# Mutating a minibinder against a ribosomal protein/NADH dehydrogenase domain-containing protein

The target is a eukaryotic ribosomal protein/NADH dehydrogenase domain-containing protein, or one domain of it: MAARYAFANSLREVRFHLCSSSQASEAARTFIKRAYPTMKKHNPETPILIREATGVAPKVWARYAKGREVSEELSGLSDKEIEEKVSTIVRSDS

The starting minibinder has 82 residues: QVYADYNFPPNPEHAAEIFEIHRELFRNYELSPEELERRARRLLEEKGLADKAKVSVERDGNVITVKIIVNGKPYIMRIHIQ

Co-folded model of the target and the binder:
């Protein structure tokens, strides 16, 4: 991961969806608890939104300039794998 | 469906503890705002944060807003019931 979660200049918003009761979201919750303070500290102007609901699979979205979006499924991934995927998304100029 | 949106301040302190408190309240969203506030205060006390925090729970229609203010920084959860 980038040493300081340096978000791409085009990144406008990051959004996480989690299941409130499912073990499938446990790794994503663990990642968020560990990484959210650092991401927000280094990128205070970039919205990082967390939604928790029943019946949803864990997922991350990134919205970029010109309305482009990408998303990644997080089900079944370890904390480390989630970090790698999130790092790729937040550092990309898609 | 019921979902919670979380919005935390820049340079958050105690974010992990506040997130867990918010999640506990979300799991019990059917309680009254007064009961949710009492539970939040109890959880803050258990984590050693009670003297640093203010709690406000308000319901407006199908939206419950939980604010936990730690050292002047608001940690906001909004529960949407619909």
């Amino acid at each position: 991961m980038a040493a300081r979660y340096a978000f791409a200049n085009s990144l406008r918003e990051v959004r996480f969806h989690l299941c409130s009761s499912s073990q499938a979201s446990e790794a994503a919750r663990t990642f968020i608890k560990r990484a959210y303070p650092t991401m927000k500290k280094h990128n205070p102007e970039t919205p990082i939104l967390i939604r928790e609901a029943t019946g949803v699979a864990p997922k991350v979205w990134a919205r970029y300039a010109k309305g482009r979006e990408v998303s990644e499924e997080l089900s079944g991934l370890s904390d480390k794998e989630i970090e790698e995927k999130v790092s790729t998304i937040v550092r990309s100029d898609s | 469906q019921v979902y919670a949106d979380y919005n935390f301040p820049p340079n958050p302190e105690h974010a992990a503890e506040i997130f867990e408190i918010h999640r506990e309240l979300f799991r019990n969203y059917e309680l009254s705002p007064e009961e949710l506030e009492r539970r939040a205060r109890r959880l803050l006390e258990e984590k050693g944060l009670a003297d640093k925090a203010k709690v406000s729970v308000e319901r407006d229609g199908n939206v419950i807003t939980v604010k936990i203010i730690v050292n002047g920084k608001p940690y906001i959860m909004r529960i949407h019931i619909q």

The site combines an exposed strand edge, target I48 to A53, with a helical face carrying R29, I32, K33, Y36, P37 and K40, flanked by loop residues S20, S21 and P44. The binder's first strand pairs with that edge through backbone hydrogen bonds from A4 to target E52 and from Y6 to target I50. The following loop sets F8 against target Y36, and the binder's first helix runs from target K33 across to S20 and E52.

All structures and changes in binding here come from computation, not experiment. Each candidate is made from the parent, meaning the best design so far, and compared with it. Mutations are always in the binder.

1. A16D lowers predicted affinity and is not kept. A16, in the first helix, rests against target K33, and aspartate turns that contact into a salt bridge. The charges match, but the pairing probably does not repay the cost of stripping water from a carboxylate so close to the target.

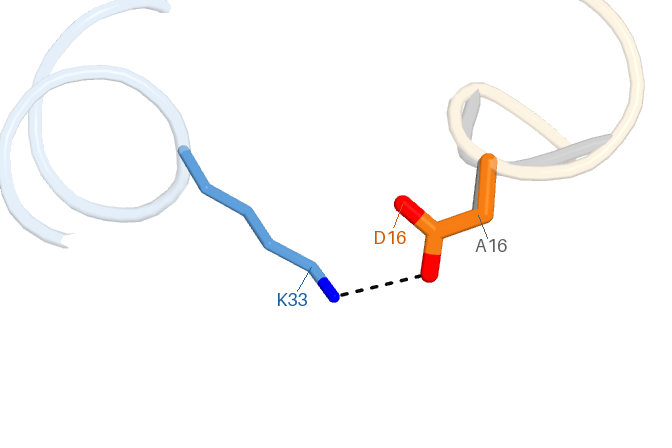
A16D beside target K33, with the old binder laid onto the new pose; in close-ups the old side chain is gray, the new one orange and target residues blue. Only one of the repeated predictions is pictured each time, with dashes for its possible hydrogen bonds; the text follows the consensus of the predictions, so the two can differ.

2. With Y3D and D5E, computed binding goes down sharply. In the parent's first strand, Y3 lies over target R51 and A53, while D5 forms a salt bridge with R51. The candidate cannot be placed reliably on the target. Losing the ring or lengthening the acid could each unsettle this strand, and their effects cannot be separated.

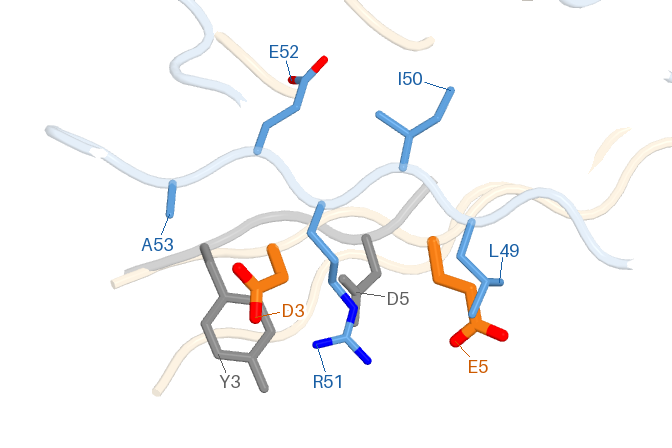
Y3D and D5E with target L49, I50, R51, E52 and A53.

3. R23Y underperforms in silico. From the first helix, R23 hydrogen-bonds to the backbone of target S20 and pairs with E52, though it sits near the like charge of R29. Tyrosine touches all three, and binder F19 gains contact with target I32 and I50. Apparently a rigid ring does not fit well enough here to make up for the lost polar bonds.

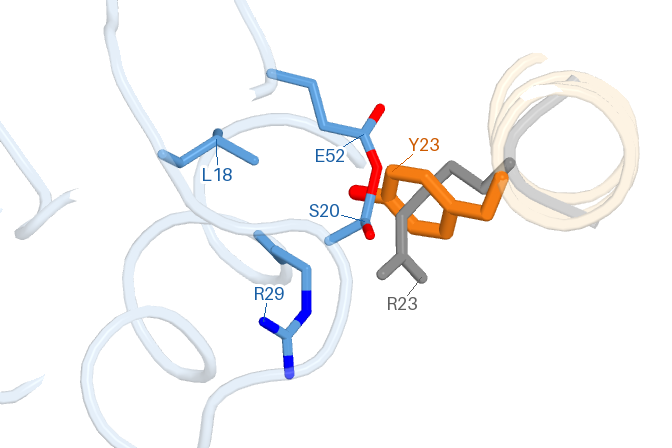
R23Y among target L18, S20, R29 and E52.

4. The candidate with N7D and R78E is predicted to bind more tightly and becomes the parent. Neither loop position 7 nor position 78, in the fourth strand, holds a steady target contact before or after. Elsewhere, binder F19 shifts from target K33 to I32, Y36 and I50, and R23 loses its hydrogen bond to target S20. A more negative binder may suit this lysine- and arginine-rich site, but neither mutation can be credited alone.

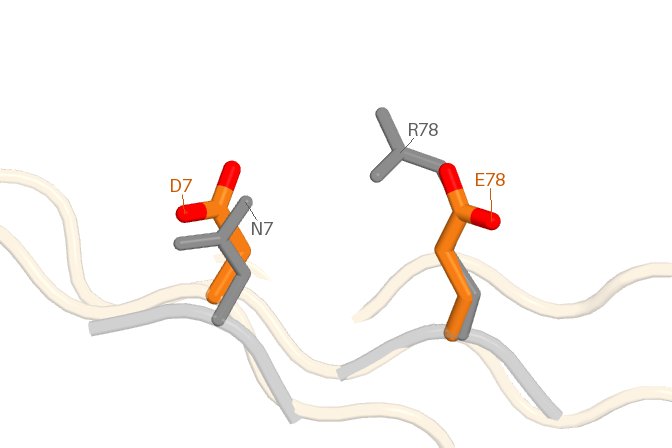
N7D and R78E, with no target residue near enough to draw.

5. F19Y makes the modelled interface deteriorate badly. The parent's F19 reaches from the first helix into a hydrophobic patch of target I32, Y36 and I50. Tyrosine instead lies against target K33 and E52, hydrogen-bonding to the latter, while binder R27 loses its bond to target S20. The hydroxyl seems to draw the ring off the patch toward a polar partner.

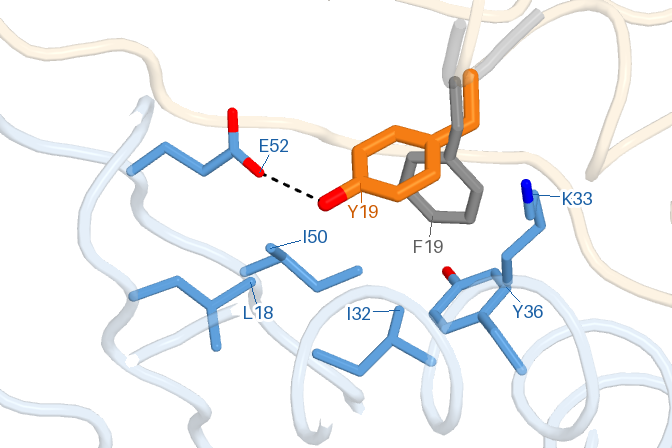
F19Y with target L18, I32, K33, Y36, I50 and E52.

6. P10K with R23M leaves predicted affinity about level, so the parent stays. In the loop, lysine keeps proline's contact with target P44 and adds a salt bridge to E45. Methionine still meets target S20 and R29, shedding both arginine's bridge to E52 and its charge conflict with R29. Binder V2 also gains a backbone hydrogen bond with target T54, while some packing elsewhere is lost. Gains and losses may cancel.

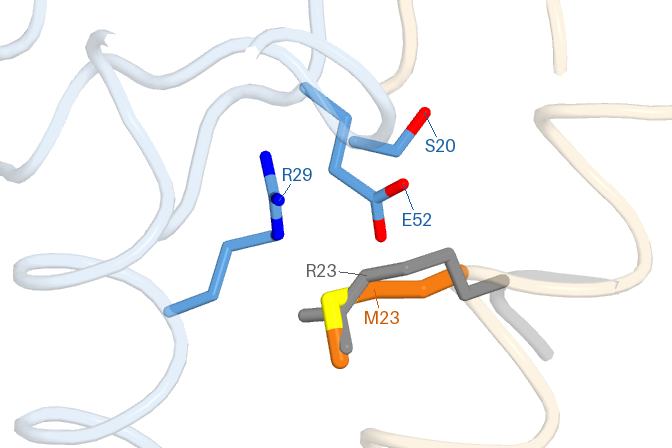
R23M with target S20, R29 and E52.

7. Computed binding goes down with Y6K. The strand's backbone bond to target I50 survives, as does contact with I50 and E52, and the hydrogen bond to E52 becomes a salt bridge. However, binder R23 loses its own bridge to that glutamate. Lysine may simply compete for the same partner while covering the target strand less well than a ring.

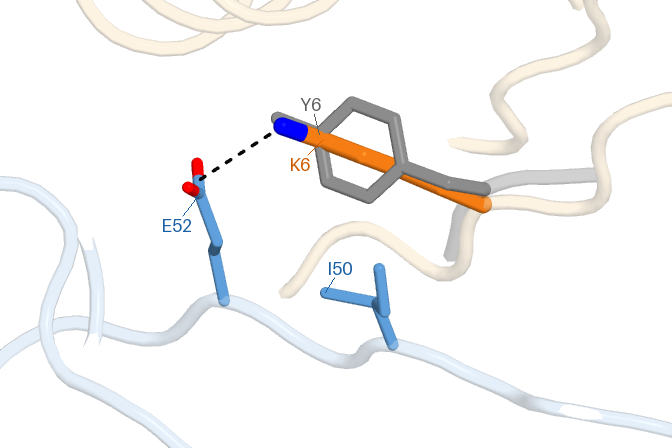
Y6K against target I50 and E52.

8. Y6P and F26S together give far lower predicted affinity, and no dependable bound arrangement emerges. Proline lacks the amide hydrogen used in strand pairing, which probably disrupts the link to target I50. Serine removes the ring that binder F26 lays across target S20, E52 and A53. Either loss could be responsible.

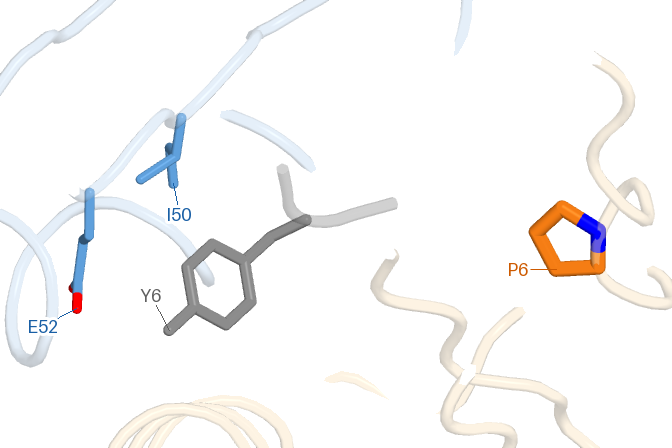
Y6P near target I50 and E52, with the variant laid onto the earlier design's pose.

9. A16D, now on the parent carrying D7 and E78, is predicted to bind much more weakly. This time aspartate forms no salt bridge: it gives up alanine's contact with target K33 and only grazes P37. Binder R27 also loses its hydrogen bond to target S20. Both backgrounds suggest that this spot suits a small nonpolar group better than an acid.

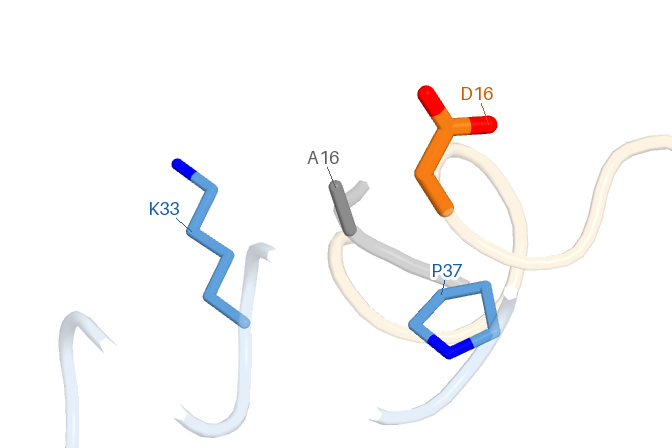
A16D with target K33 and P37.

10. E20I underperforms by a wide margin in silico. E20, in the first helix, forms a salt bridge with target K33, whereas isoleucine hardly reaches that lysine. Other contacts hold, so the lost charge pair is the likely cause. An acid seems better placed to serve target K33 from position 20 than from 16.

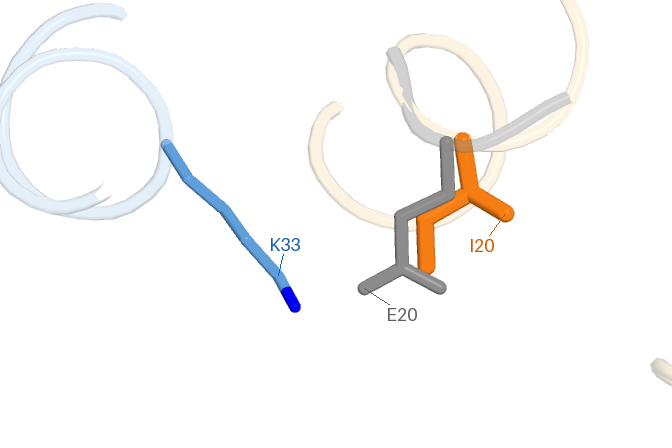
E20I next to target K33.

11. R23M alone raises predicted affinity and is carried forward. Methionine keeps contact with target S20 and R29, losing the E52 salt bridge along with the repulsion from R29. Binder D7 now bridges to target K40 and hydrogen-bonds to Y36 and the I48 backbone. Since tyrosine also removes the charge, methionine's slim, flexible shape probably matters too. Comparison with candidate 6 suggests that P10K offsets this benefit.

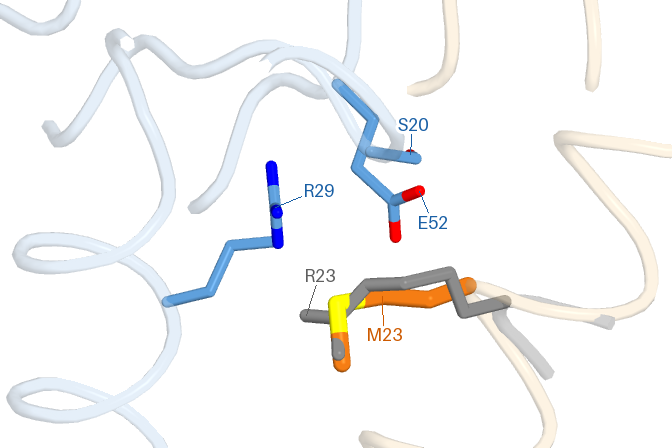
R23M beside target S20, R29 and E52.

12. With H22L, the modelled interface deteriorates. Histidine and leucine alike only brush target E52 from the first helix, and the one change elsewhere is that binder F26 regains contact with target S20. The contacts do not explain this result.

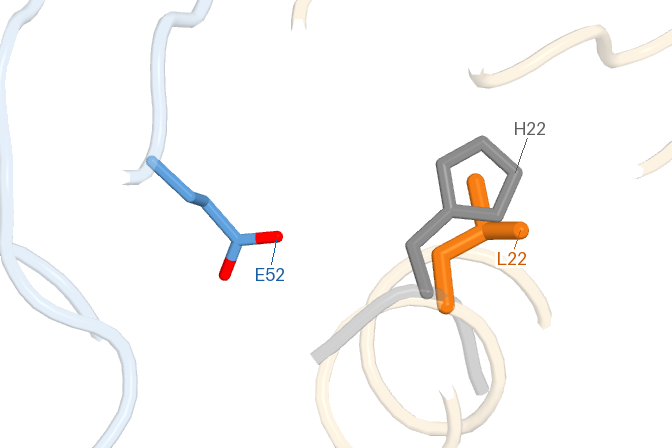
H22L near target E52.

13. F8L sends computed binding steeply down. F8 leans on target Y36, with backbone hydrogen bonds to Y36 and K40. Leucine retains the Y36 interactions and reaches I50, but the K40 bond disappears, and binder D7 and P10 lose their packing against target I48 and P44 respectively. The flat ring may hold the whole loop in position.

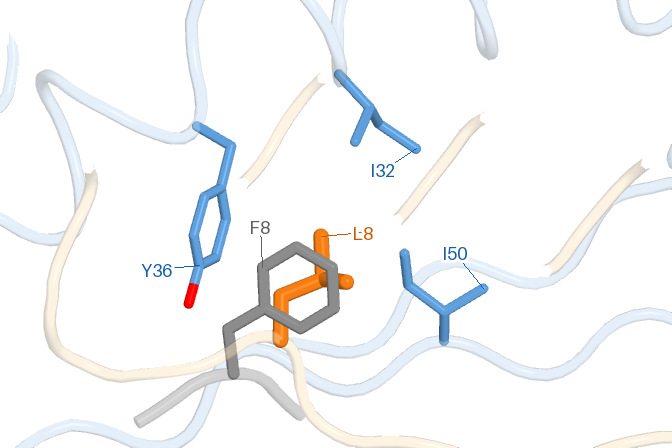
F8L with target I32, Y36 and I50.

14. Predicted affinity is much lower with F8N. Asparagine still touches and hydrogen-bonds to target Y36, but the parent's backbone bonds at this position are gone, and neighbouring D7 loses its hydrogen bonds to target Y36 and I48. A small polar side chain appears no more able than leucine to support the loop.

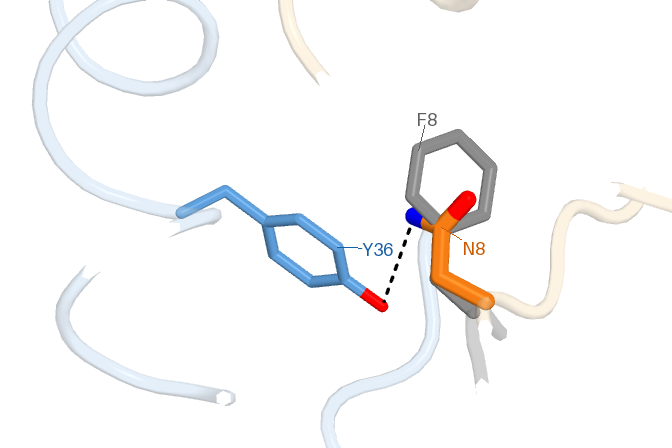
F8N against target Y36.

15. The R27Y candidate is predicted to bind far more weakly. Late in the first helix, R27 lies along target S20 and S21 and donates a hydrogen bond to the S20 backbone. Tyrosine keeps only the S21 contact. Arginine's reach and flexibility presumably let it engage this target loop in a way the stiff ring cannot.

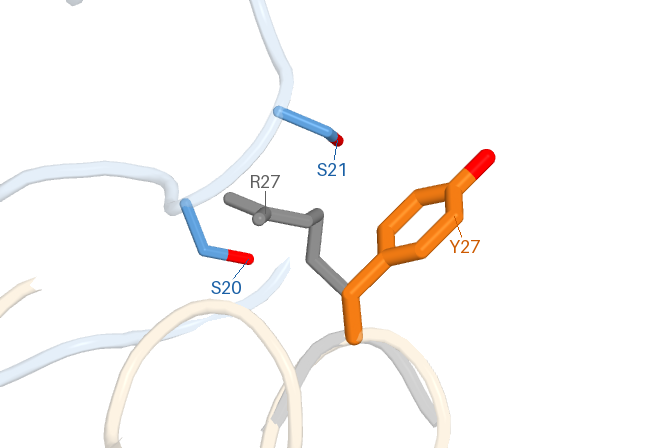
R27Y with target S20 and S21.

16. F8Y with N11W underperforms heavily in silico. Tyrosine stays against target Y36 but lacks the backbone bonds of F8, and binder D7 loses its polar links to target Y36 and K40. Tryptophan settles onto target K41 and P44, which N11 only skims. The loop disturbance resembles that of the other F8 mutations, although W11 may share the responsibility.

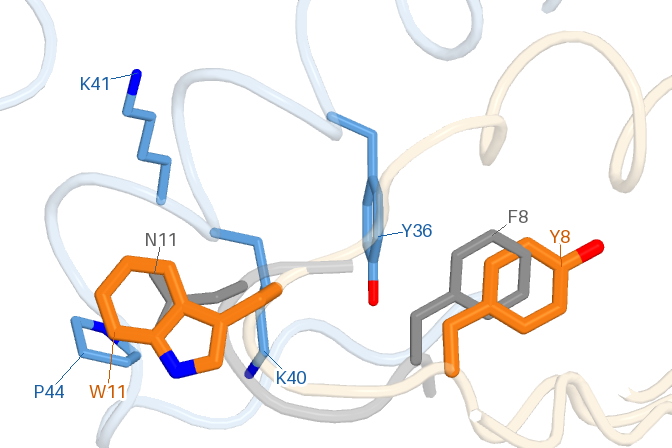
F8Y and N11W with target Y36, K40, K41 and P44.

17. A15M improves the modelled interface, and this candidate becomes the parent. Near the start of the first helix, alanine reaches only target P37, while methionine extends across I32, Y36 and P37. Binder F8, P10 and P12 gain contacts with target I50, K40 and P37 respectively. D7 loses its hydrogen bonds and salt bridge, so fuller hydrophobic packing appears to outweigh them.

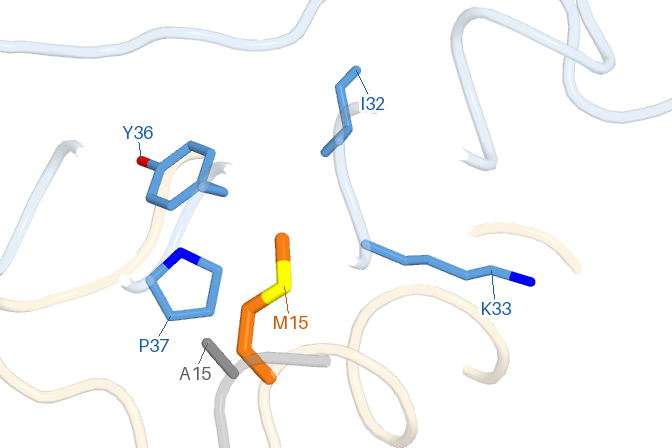
A15M with target I32, K33, Y36 and P37.

18. M23R, a return to the starting residue, drives computed binding far down. Arginine recovers the salt bridge with target E52 but gives up methionine's packing against S20, R29 and E52. Binder F8 also loses target I50, and F19 loses target R29. As in candidate 11, a flexible neutral side chain seems worth more here than the charge pair.

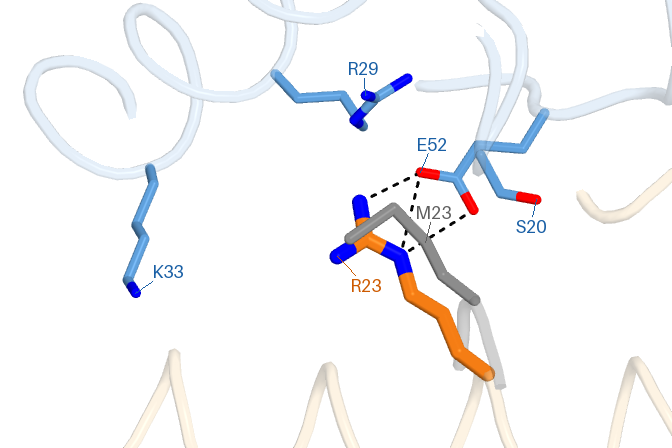
M23R among target S20, R29, K33 and E52.

19. E30R leaves predicted affinity essentially unchanged and is not adopted. The position lies in the loop after the first helix, where neither glutamate nor arginine makes lasting contact with the target. That probably explains why reversing the charge matters so little.

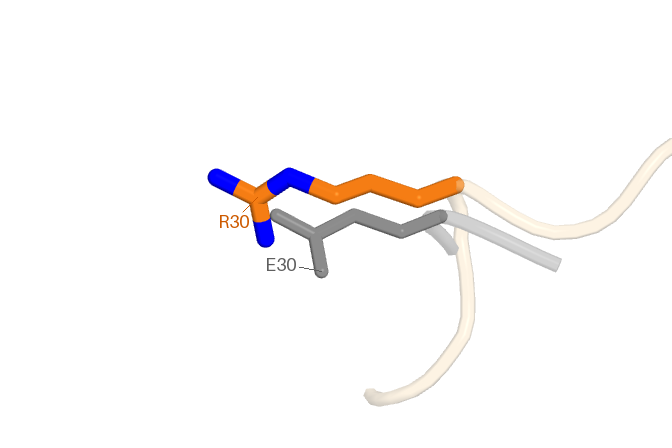
E30R, with no target residue near enough to draw.

The best design is candidate 17, which carries N7D, A15M, R23M and R78E. Its interface is modelled with confidence, and its predicted affinity is far higher than that of the starting design.

Final sequence: QVYADYDFPPNPEHMAEIFEIHMELFRNYELSPEELERRARRLLEEKGLADKAKVSVERDGNVITVKIIVNGKPYIMEIHIQ

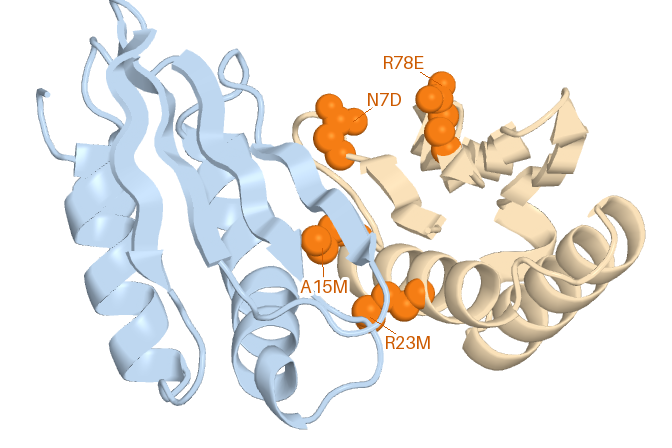
The final complex, with the target pale blue, the binder pale orange and side chains that differ from the start as orange spheres.

The predictions favor a binder that pairs with the target's strand edge and covers the hydrophobic patch beside it. On the strand, that means backbone bonds from binder positions 4 and 6 to target E52 and I50, tyrosine at 6, and Y3 and D5 facing target R51. Around target I32, Y36, P37 and I50, they favor phenylalanine at 8 and 19 and methionine at 15. Along the helix, they favor alanine at 16, an acid at 20 for target K33, a flexible neutral side chain at 23 beside target R29, and arginine at 27 for the target's S20 backbone. F26 and the acids at 7 and 78 belong to the favored design, though each is tested only in a double mutation.

The changes to avoid, by the same predictions, are those that disturb the paired strand, replace the ring at 8, add a hydroxyl at 19, or put aspartate at 16, leucine at 22, or arginine or tyrosine at 23. A new salt bridge or hydrogen bond is not enough on this surface: when it comes at the expense of nonpolar packing, computed binding tends to fall.